# Reading a minibinder interface on the aspartate carbamoyltransferase regulatory chain

The target is the regulatory chain of aspartate carbamoyltransferase, an enzyme of pyrimidine synthesis, from candidate-phyla bacteria. Its site combines strands with neighbouring loops, and the binder is a helical protein of 78 residues.

Target sequence: MSESLQKNKLLVTAIKDGTVIDHITAAHALKIIRLLNLADHNKRVTVGLNLPSKTMGLKDLIKVEGRELTEEEIKRVAILAPEATINIIKNYQIAKKFHAEIPDVIEYVVVCPNPICITNNENMDSKFIVKKEKNNIKLKCWYCEKTFPQEEIRDYKNN

Starting binder: SVEEEFDELISLLKKEGENDAAAKVAALEKKFRKNPDSLEILNEIMKEAVDILENGSEDLAFVVGLFIDEVQKLMFSD

The predicted pose of the binder on its target:
Amino acid sequence: MSESLQKNKLLVTAIKDGTVIDHITAAHALKIIRLLNLADHNKRVTVGLNLPSKTMGLKDLIKVEGRELTEEEIKRVAILAPEATINIIKNYQIAKKFHAEIPDVIEYVVVCPNPICITNNENMDSKFIVKKEKNNIKLKCWYCEKTFPQEEIRDYKNN
Amino acid sequence: SVEEEFDELISLLKKEGENDAAAKVAALEKKFRKNPDSLEILNEIMKEAVDILENGSEDLAFVVGLFIDEVQKLMFSD
């Protein structure tokens, strides 16, 4: 009992090896988990939703044990969480820290919300031009030329 | 608070006769107070805490585990 209780407290909070994704746009953590299949590895995943943040008001957070995100995976995180901080943890310490940076052009990952867009009706990759206006991100579809707030994107393709 | 966690760990280390470790933690607390956002200092603190965890008694392991938890929270707090 005491060993299990003490281990449960330690396992819930501190991680020894893995990745911590911090400063996630509120309500986006579950989308990131799905996008990267973070729950498929039989390792502990801890998710904080709507946590207080001085800089963002509210933020989400993900702790993934036993998985070091690649640079490609970090770029995908940046699409959903452009202000995110990705921390690679080794032996309880931050070994590497990355700051998310949404790319100017997003190919393949975003499904165009316009149902009549050619990218939804042909076998081809989507392409979006990113427009950052103050604290808002808008995506302009290269093909149908419509512009969407990021919040209107409902579907993202896994890879 | 993290200050309370420093005090509790230092107190227990002294009580257990681990005076060299207590002095190291006290010195690290002083560095932390001068630069509370320094990743380098936070990693130094964590490295010492992990050393205590691995080499200490079971009573130390419980207190040091709580300390590790609080220090790692600082690494990810605003």

At the start, the binder's third helix lies against target Tyr92, Gln93 and Ile94. Its fourth helix reaches the target loop from Thr13 to Ile15 and sets Phe76 on the strands. All structures and binding outcomes here are predictions, with no measured affinities behind them.

Each round mutates the incumbent, the best binder so far, and its mutations carry forward only if the variant ranks higher.

## Round 1

What do F32Y, M46K and G65H do? The variant ranks far lower and cannot be placed reliably on the target. Only Met46 has steady contacts beforehand, against target Tyr92 and Gln93. Burying a charge there may be costly, though the other mutations could contribute.

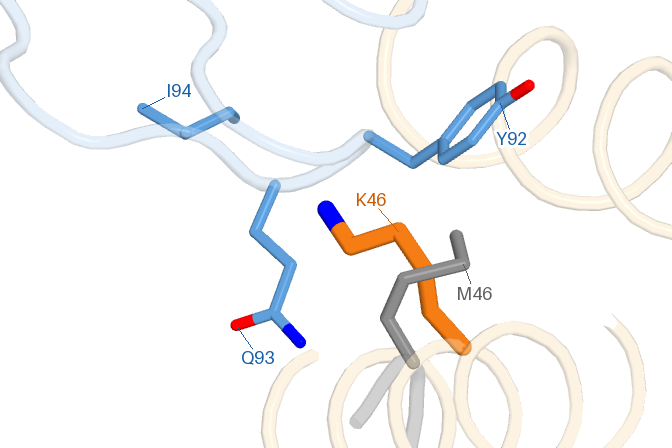
M46K near target Tyr92, Gln93 and Ile94, with the old side chain gray, the new one orange and target residues blue. Here and below, any dashes link polar atoms that lie close in one sampled model; the text counts only contacts that most of the models share.

## Round 2

How do L39M, F62A and D78A fare? Predicted binding is essentially unchanged. Met39 keeps leucine's contact with target Ile94, while Ala78 gives up hydrogen bonds to target His23 and Ser53 and a salt bridge to Lys59. The binder shifts, and Phe76 gains a backbone hydrogen bond to target Lys97, perhaps compensating.

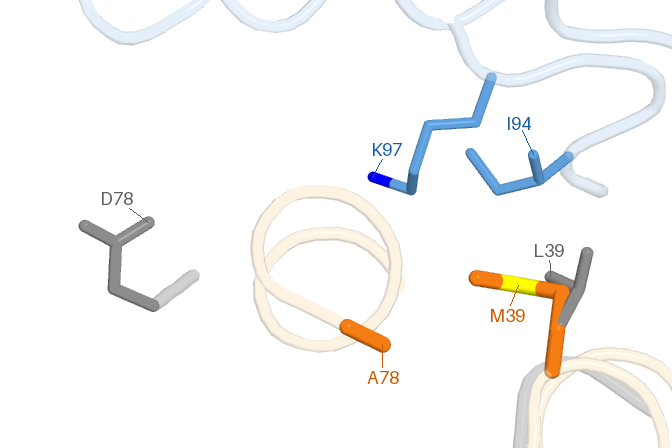
D78A and L39M near target Ile94 and Lys97, with the old binder laid onto the new pose.

## Round 3

What if L39M comes with V50M and F76M? This combination is predicted to impair binding. Met76 still meets target Val20, Asn87 and Ile94 but misses Ile89, so a flexible chain may fill this patch less well than a ring. The binder also shifts, with Met39 and Asn43 losing their holds on target Ile94.

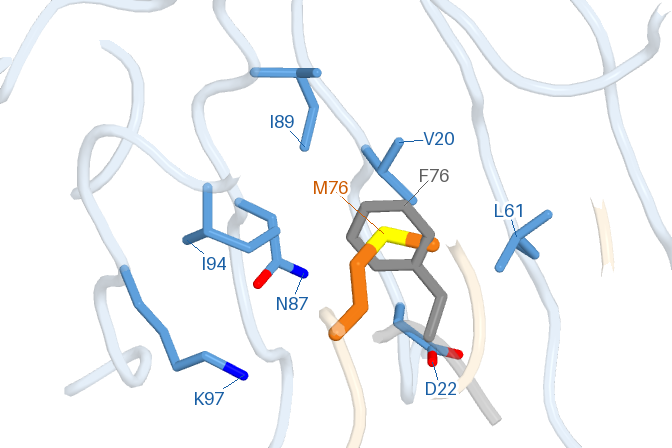
F76M among target Val20, Asn87, Ile89 and Ile94.

## Round 4

Where do L53K, L66K and D78Q lead? The variant ranks higher and becomes the incumbent. Gln78 abandons aspartate's polar contacts and only grazes target Lys97 and His99. Phe76 gains contact with target Asp22, while Asp69 loses a hydrogen bond to Thr13.

Neither lysine makes a firm contact, so the interface does not readily explain the gain. Replacing two leucines with polar residues may simply suit the binder's surface.

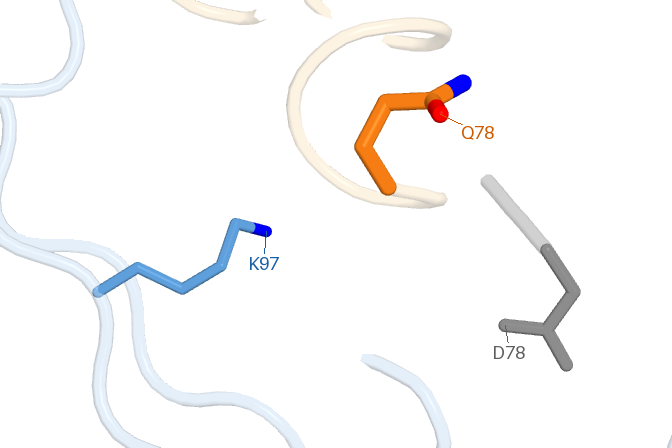
D78Q near target Lys97, with the old binder laid onto the new pose.

## Round 5

Do E4L, A27E and K73A matter? The ranking holds steady. These positions, in the first, second and fourth helices, make no lasting target contact before or after, which probably explains their tolerance.

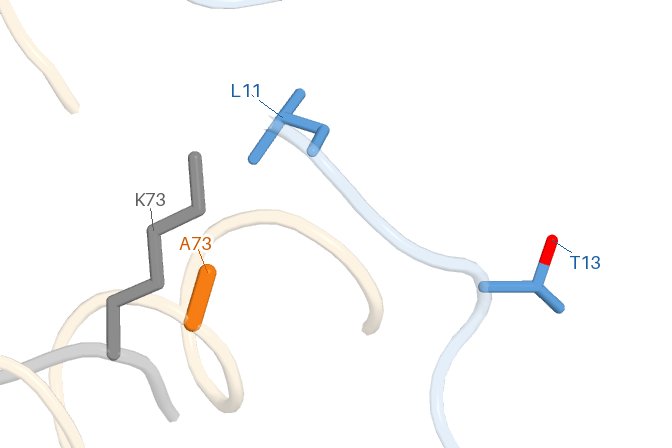
K73A with target Leu11 and Thr13.

## Round 6

What follows from V50D, D69T and Q78R? Expected affinity stays about level. Asp50 still rests on target Tyr92. Thr69 trades a hydrogen bond to the backbone of target Ala14 for bonds to Thr13 and the Leu10 backbone, and Arg78 makes a backbone hydrogen bond with target Lys97. The loop apparently accepts more than one polar arrangement.

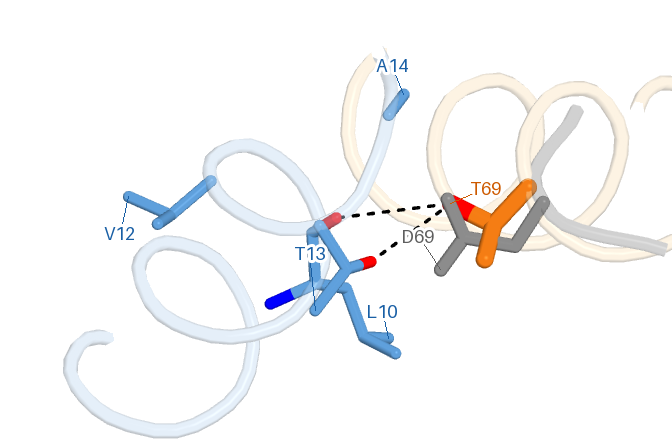
D69T beside target Leu10, Val12, Thr13 and Ala14.

## Round 7

How does the design respond to L12E, V50I and I68F? It is predicted to bind more weakly. Ile50 and Phe68 both keep contact with target Tyr92, and Phe68 adds Ala14, so lost contacts do not explain it. Two larger residues might crowd the tyrosine, or Glu12, away from the interface, might unsettle the binder's fold.

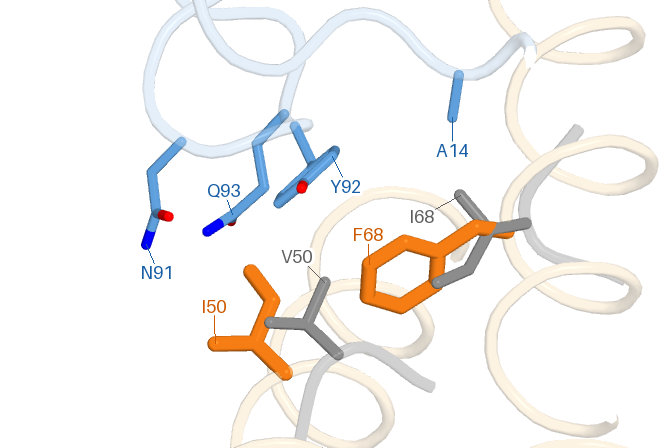
V50I and I68F near target Ala14 and Tyr92.

## Round 8

What about N43Y, K47Y and V50M? They are expected to reduce affinity sharply, and no dependable pose emerges. In the incumbent, Asn43 lies against target Gln93 and hydrogen-bonds to the Ile94 backbone. Two added rings and a longer residue 50 may overload this face of the third helix.

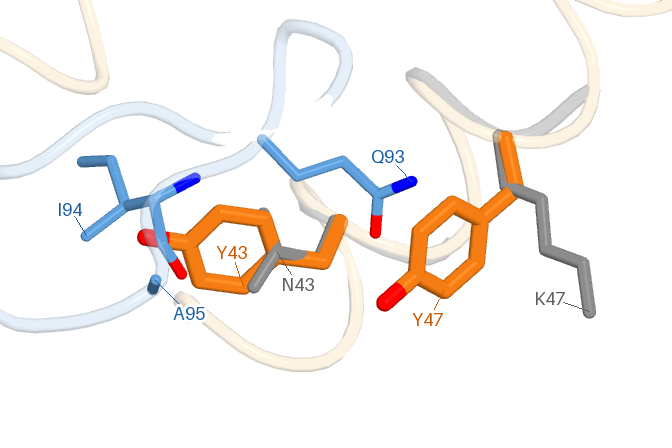
N43Y and K47Y near target Gln93 and Ile94, with the variant laid onto the earlier pose.

## Round 9

What comes of N43Q, D69E and F76E? The design ranks much lower, with its placement uncertain. Phe76 normally rests on target Val20, Asp22 and Asn87, so glutamate would put a negative charge beside both a hydrophobic residue and another acid. Lengthening residues 43 and 69 could also disturb their hydrogen bonds to the target backbone.

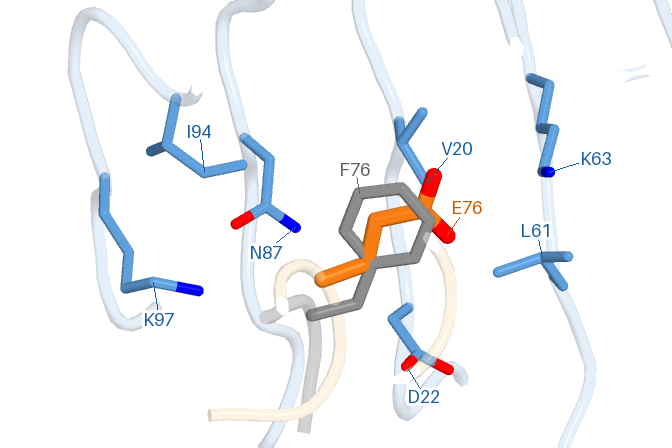
F76E among target Val20, Asp22 and Asn87.

## Round 10

How do L39K, N43E and K53L compare? Together they are predicted to impair binding. Leu39 now lies against target Lys97, and lysine loses that contact, possibly through charge repulsion. Glu43 stays on target Gln93 but loses the bond to Ile94, its backbone pairing with Gln93 instead. Restored Leu53 makes only glancing contact.

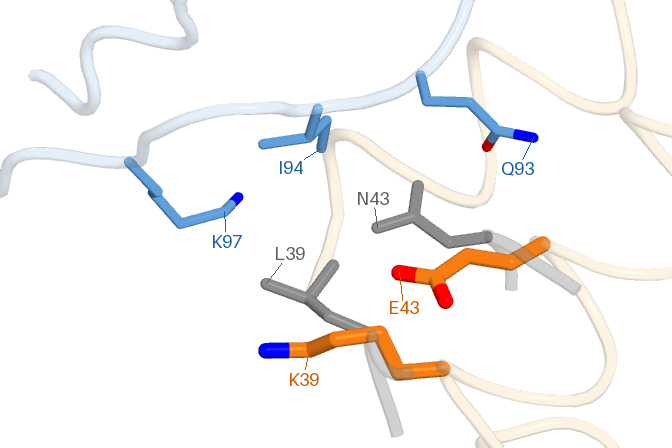
N43E and L39K near target Gln93, Ile94 and Lys97.

## Round 11

What happens with L39F, M46R and Q72W? Predicted binding weakens greatly, leaving no trustworthy pose. Gln72 hydrogen-bonds to the backbones of target Ile15 and Tyr92, a bridge that bulky tryptophan is unlikely to reproduce. Arg46 also puts a charge where methionine meets target Tyr92, echoing round 1.

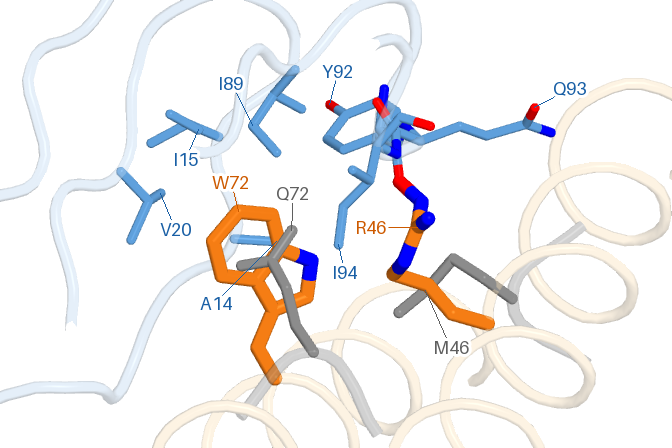
Q72W and M46R near target Ile15, Tyr92 and Gln93.

## Round 12

Where do N43V, D69S and F76W rank? They fall far below the incumbent, and the pose moves. Trp76 keeps phenylalanine's partners and adds target Lys63, but Val43 loses the hydrogen bond to target Ile94 and Ser69 only brushes the loop. The larger ring may be displacing the binder at the expense of its other holds.

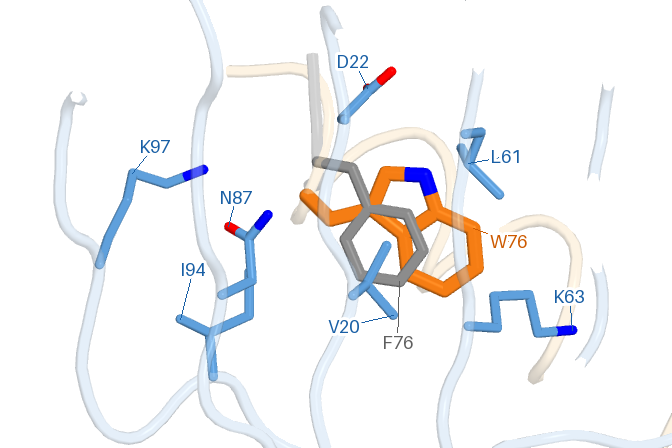
F76W among target Val20, Asp22, Lys63 and Asn87.

## Round 13

What is the effect of L39A, D69A and Q78L? Expected affinity hardly moves. Ala69 replaces a hydrogen bond with nonpolar contact on target Val12 and Ala14, Ala39 lets go of target Lys97, and Leu78 stays peripheral. Asn43 loses its bond to target Ile94, but Lys53 and Ile68 gain contacts on target Tyr92 and Ala14 respectively, which may balance the losses.

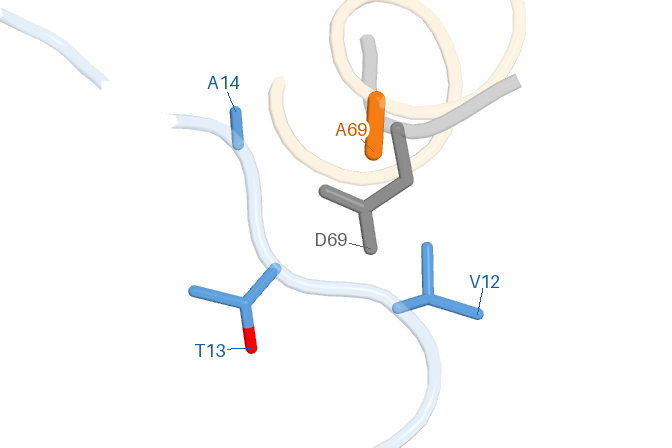
D69A beside target Val12, Thr13 and Ala14.

## Round 14

How do D69E, F76D and S77T turn out? The variant is predicted to bind far more weakly and has no convincing pose. Again an acid replaces the ring beside target Val20 and Asp22, while position 77 has little contact to lose. Because D69E is also present in round 9, its effect remains entangled with that of position 76.

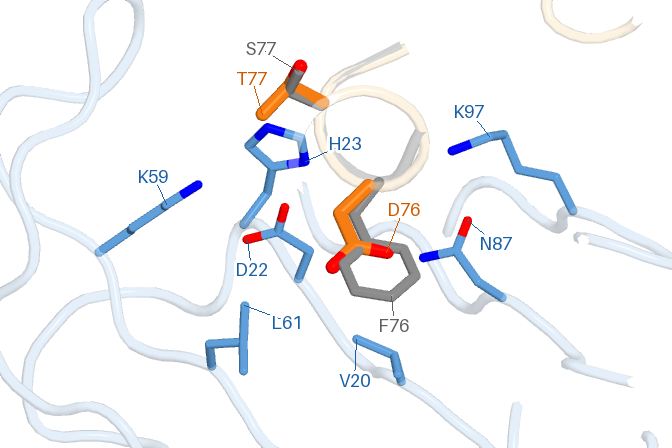
F76D and S77T near target Val20, Asp22 and His23, with the variant laid onto the earlier pose.

## Round 15

What do K47H, Q72L and M75S bring? They are expected to reduce affinity greatly, and the binder's position becomes unclear. Leucine's side chain cannot make Gln72's hydrogen bonds to target Ile15 and Tyr92. Serine, small and polar, is also a poor stand-in for Met75 against target Ile94.

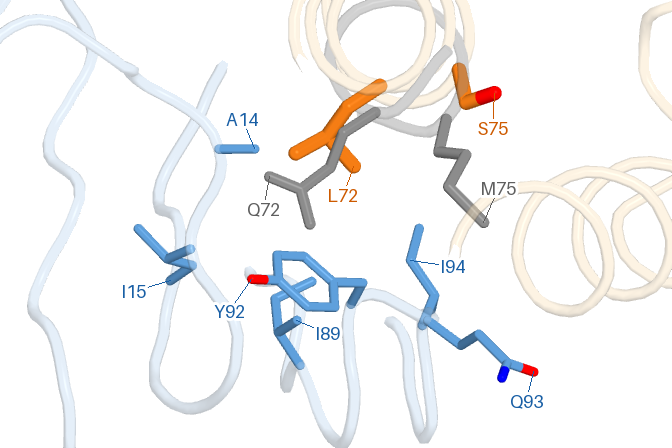
Q72L and M75S near target Ile15, Tyr92 and Ile94, with the variant laid onto the earlier pose.

## Round 16

What do V50A, V63P and G65E do? They are predicted to improve binding, making this the new incumbent. Ala50 still touches target Tyr92, and Pro63 has no steady contact. Glu65 reaches target Val12, as do Phe62 and Asp69, while Ile68 takes over from Gln72 against target Ala14. A smaller residue 50 and a longer residue 65 may seat the fourth helix better along this loop, though no mutation is tested alone.

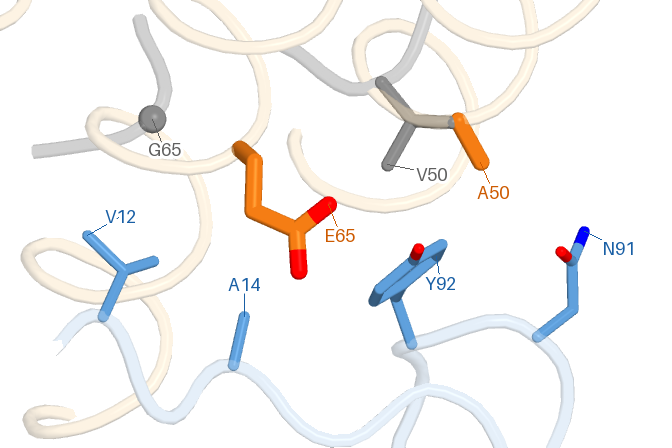
V50A and G65E near target Val12, Ala14 and Tyr92.

## Round 17

How do N43F, E65S and K66E fare? The ranking drops steeply, with no reliable pose. Phenylalanine cannot supply Asn43's side-chain hydrogen bond to target Ile94 and may fit poorly there. Serine probably gives up Glu65's reach to target Val12, while Glu66 reverses a charge at the interface's edge.

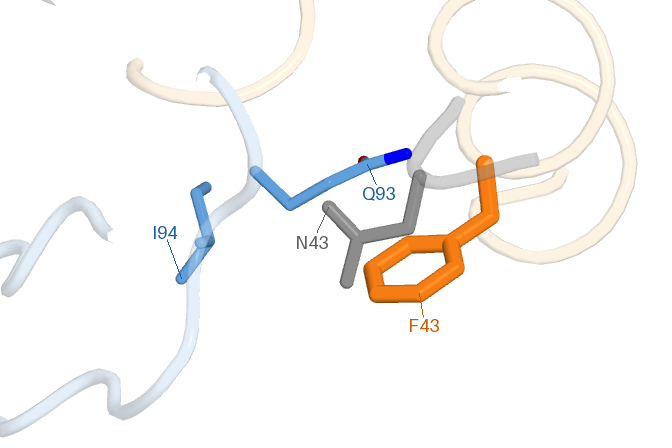
N43F beside target Gln93 and Ile94.

## Round 18

What follows from N43Q, K53L and I68F? This variant ranks far lower and cannot be positioned with confidence. Glutamine's extra carbon may misplace the amide facing target Ile94, and Phe68 may crowd target Ala14 and Tyr92. Each mutation has already appeared in a lower-ranking variant, so the cause is unresolved.

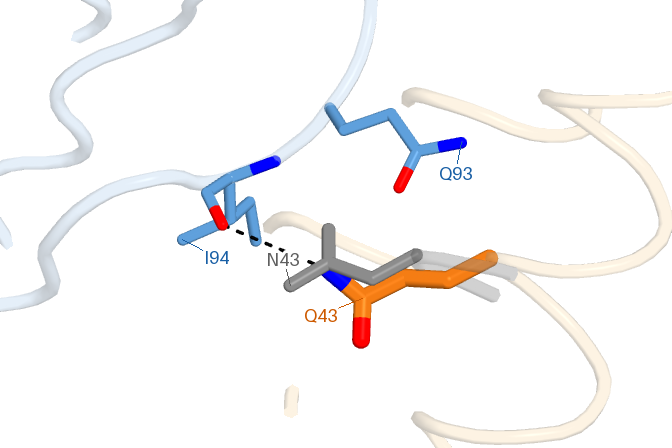
N43Q beside target Gln93 and Ile94.

## Round 19

What comes of N43R, F62A and F76Y? Predicted binding stays about the same. Tyr76 keeps a ring on target Val20, Asp22 and Asn87, loses Ile89, reaches Leu61 and hydrogen-bonds to Lys63. These gains, with a new bond from Lys53 to target Tyr92, may offset Arg43 losing target Ile94 and Ala62 losing Val12.

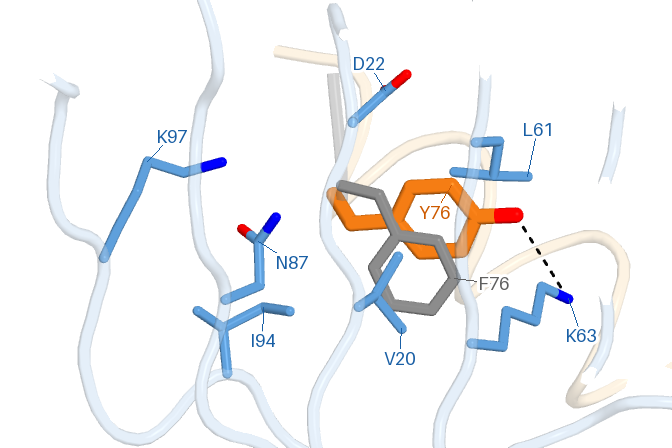
F76Y among target Val20, Asp22, Leu61, Lys63 and Asn87.

## What this target wants from a binder

The best design comes from round 16. It carries V50A, L53K, V63P, G65E, L66K and D78Q, ranks far higher than the start and has a confidently predicted interface.

Final binder: SVEEEFDELISLLKKEGENDAAAKVAALEKKFRKNPDSLEILNEIMKEAADIKENGSEDLAFPVEKFIDEVQKLMFSQ

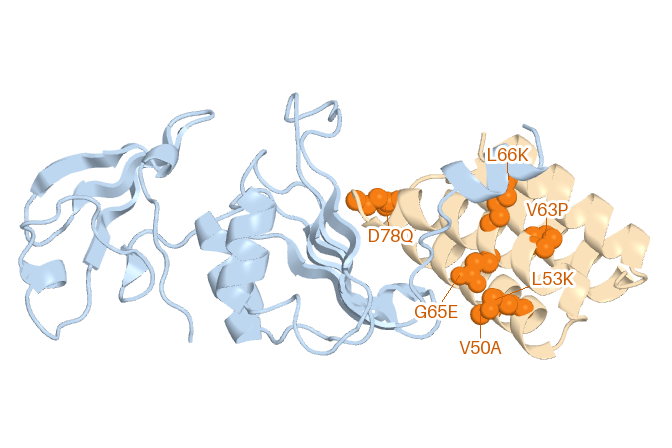
The final complex, with the target pale blue, the binder pale orange and side chains that differ from the start as orange spheres.

Because mutations come in threes, the preferences are inferences. The predictions favor phenylalanine, or perhaps tyrosine, at binder position 76, over target Val20, Asp22 and Asn87. They favor Gln72 bridging the backbones of target Ile15 and Tyr92, and uncharged, flexible Met46 and Met75 along target Tyr92 to Ile94. Asn43 suits the Ile94 backbone, although its hydrogen bond can be lost without a drop when other contacts form.

Around target Tyr92, the predictions favor a small residue at binder position 50 and isoleucine at 68. Along the target loop from Val12 to Ala14, they favor the reach of Glu65 and a short side chain at 69, whether aspartate, threonine or alanine. Position 78 is permissive.

The changes to avoid, on these predictions, are acids, methionine or tryptophan at 76, positive charges at 46, replacing Gln72, aromatic rings at 43 or 68, and larger hydrophobic residues at 50.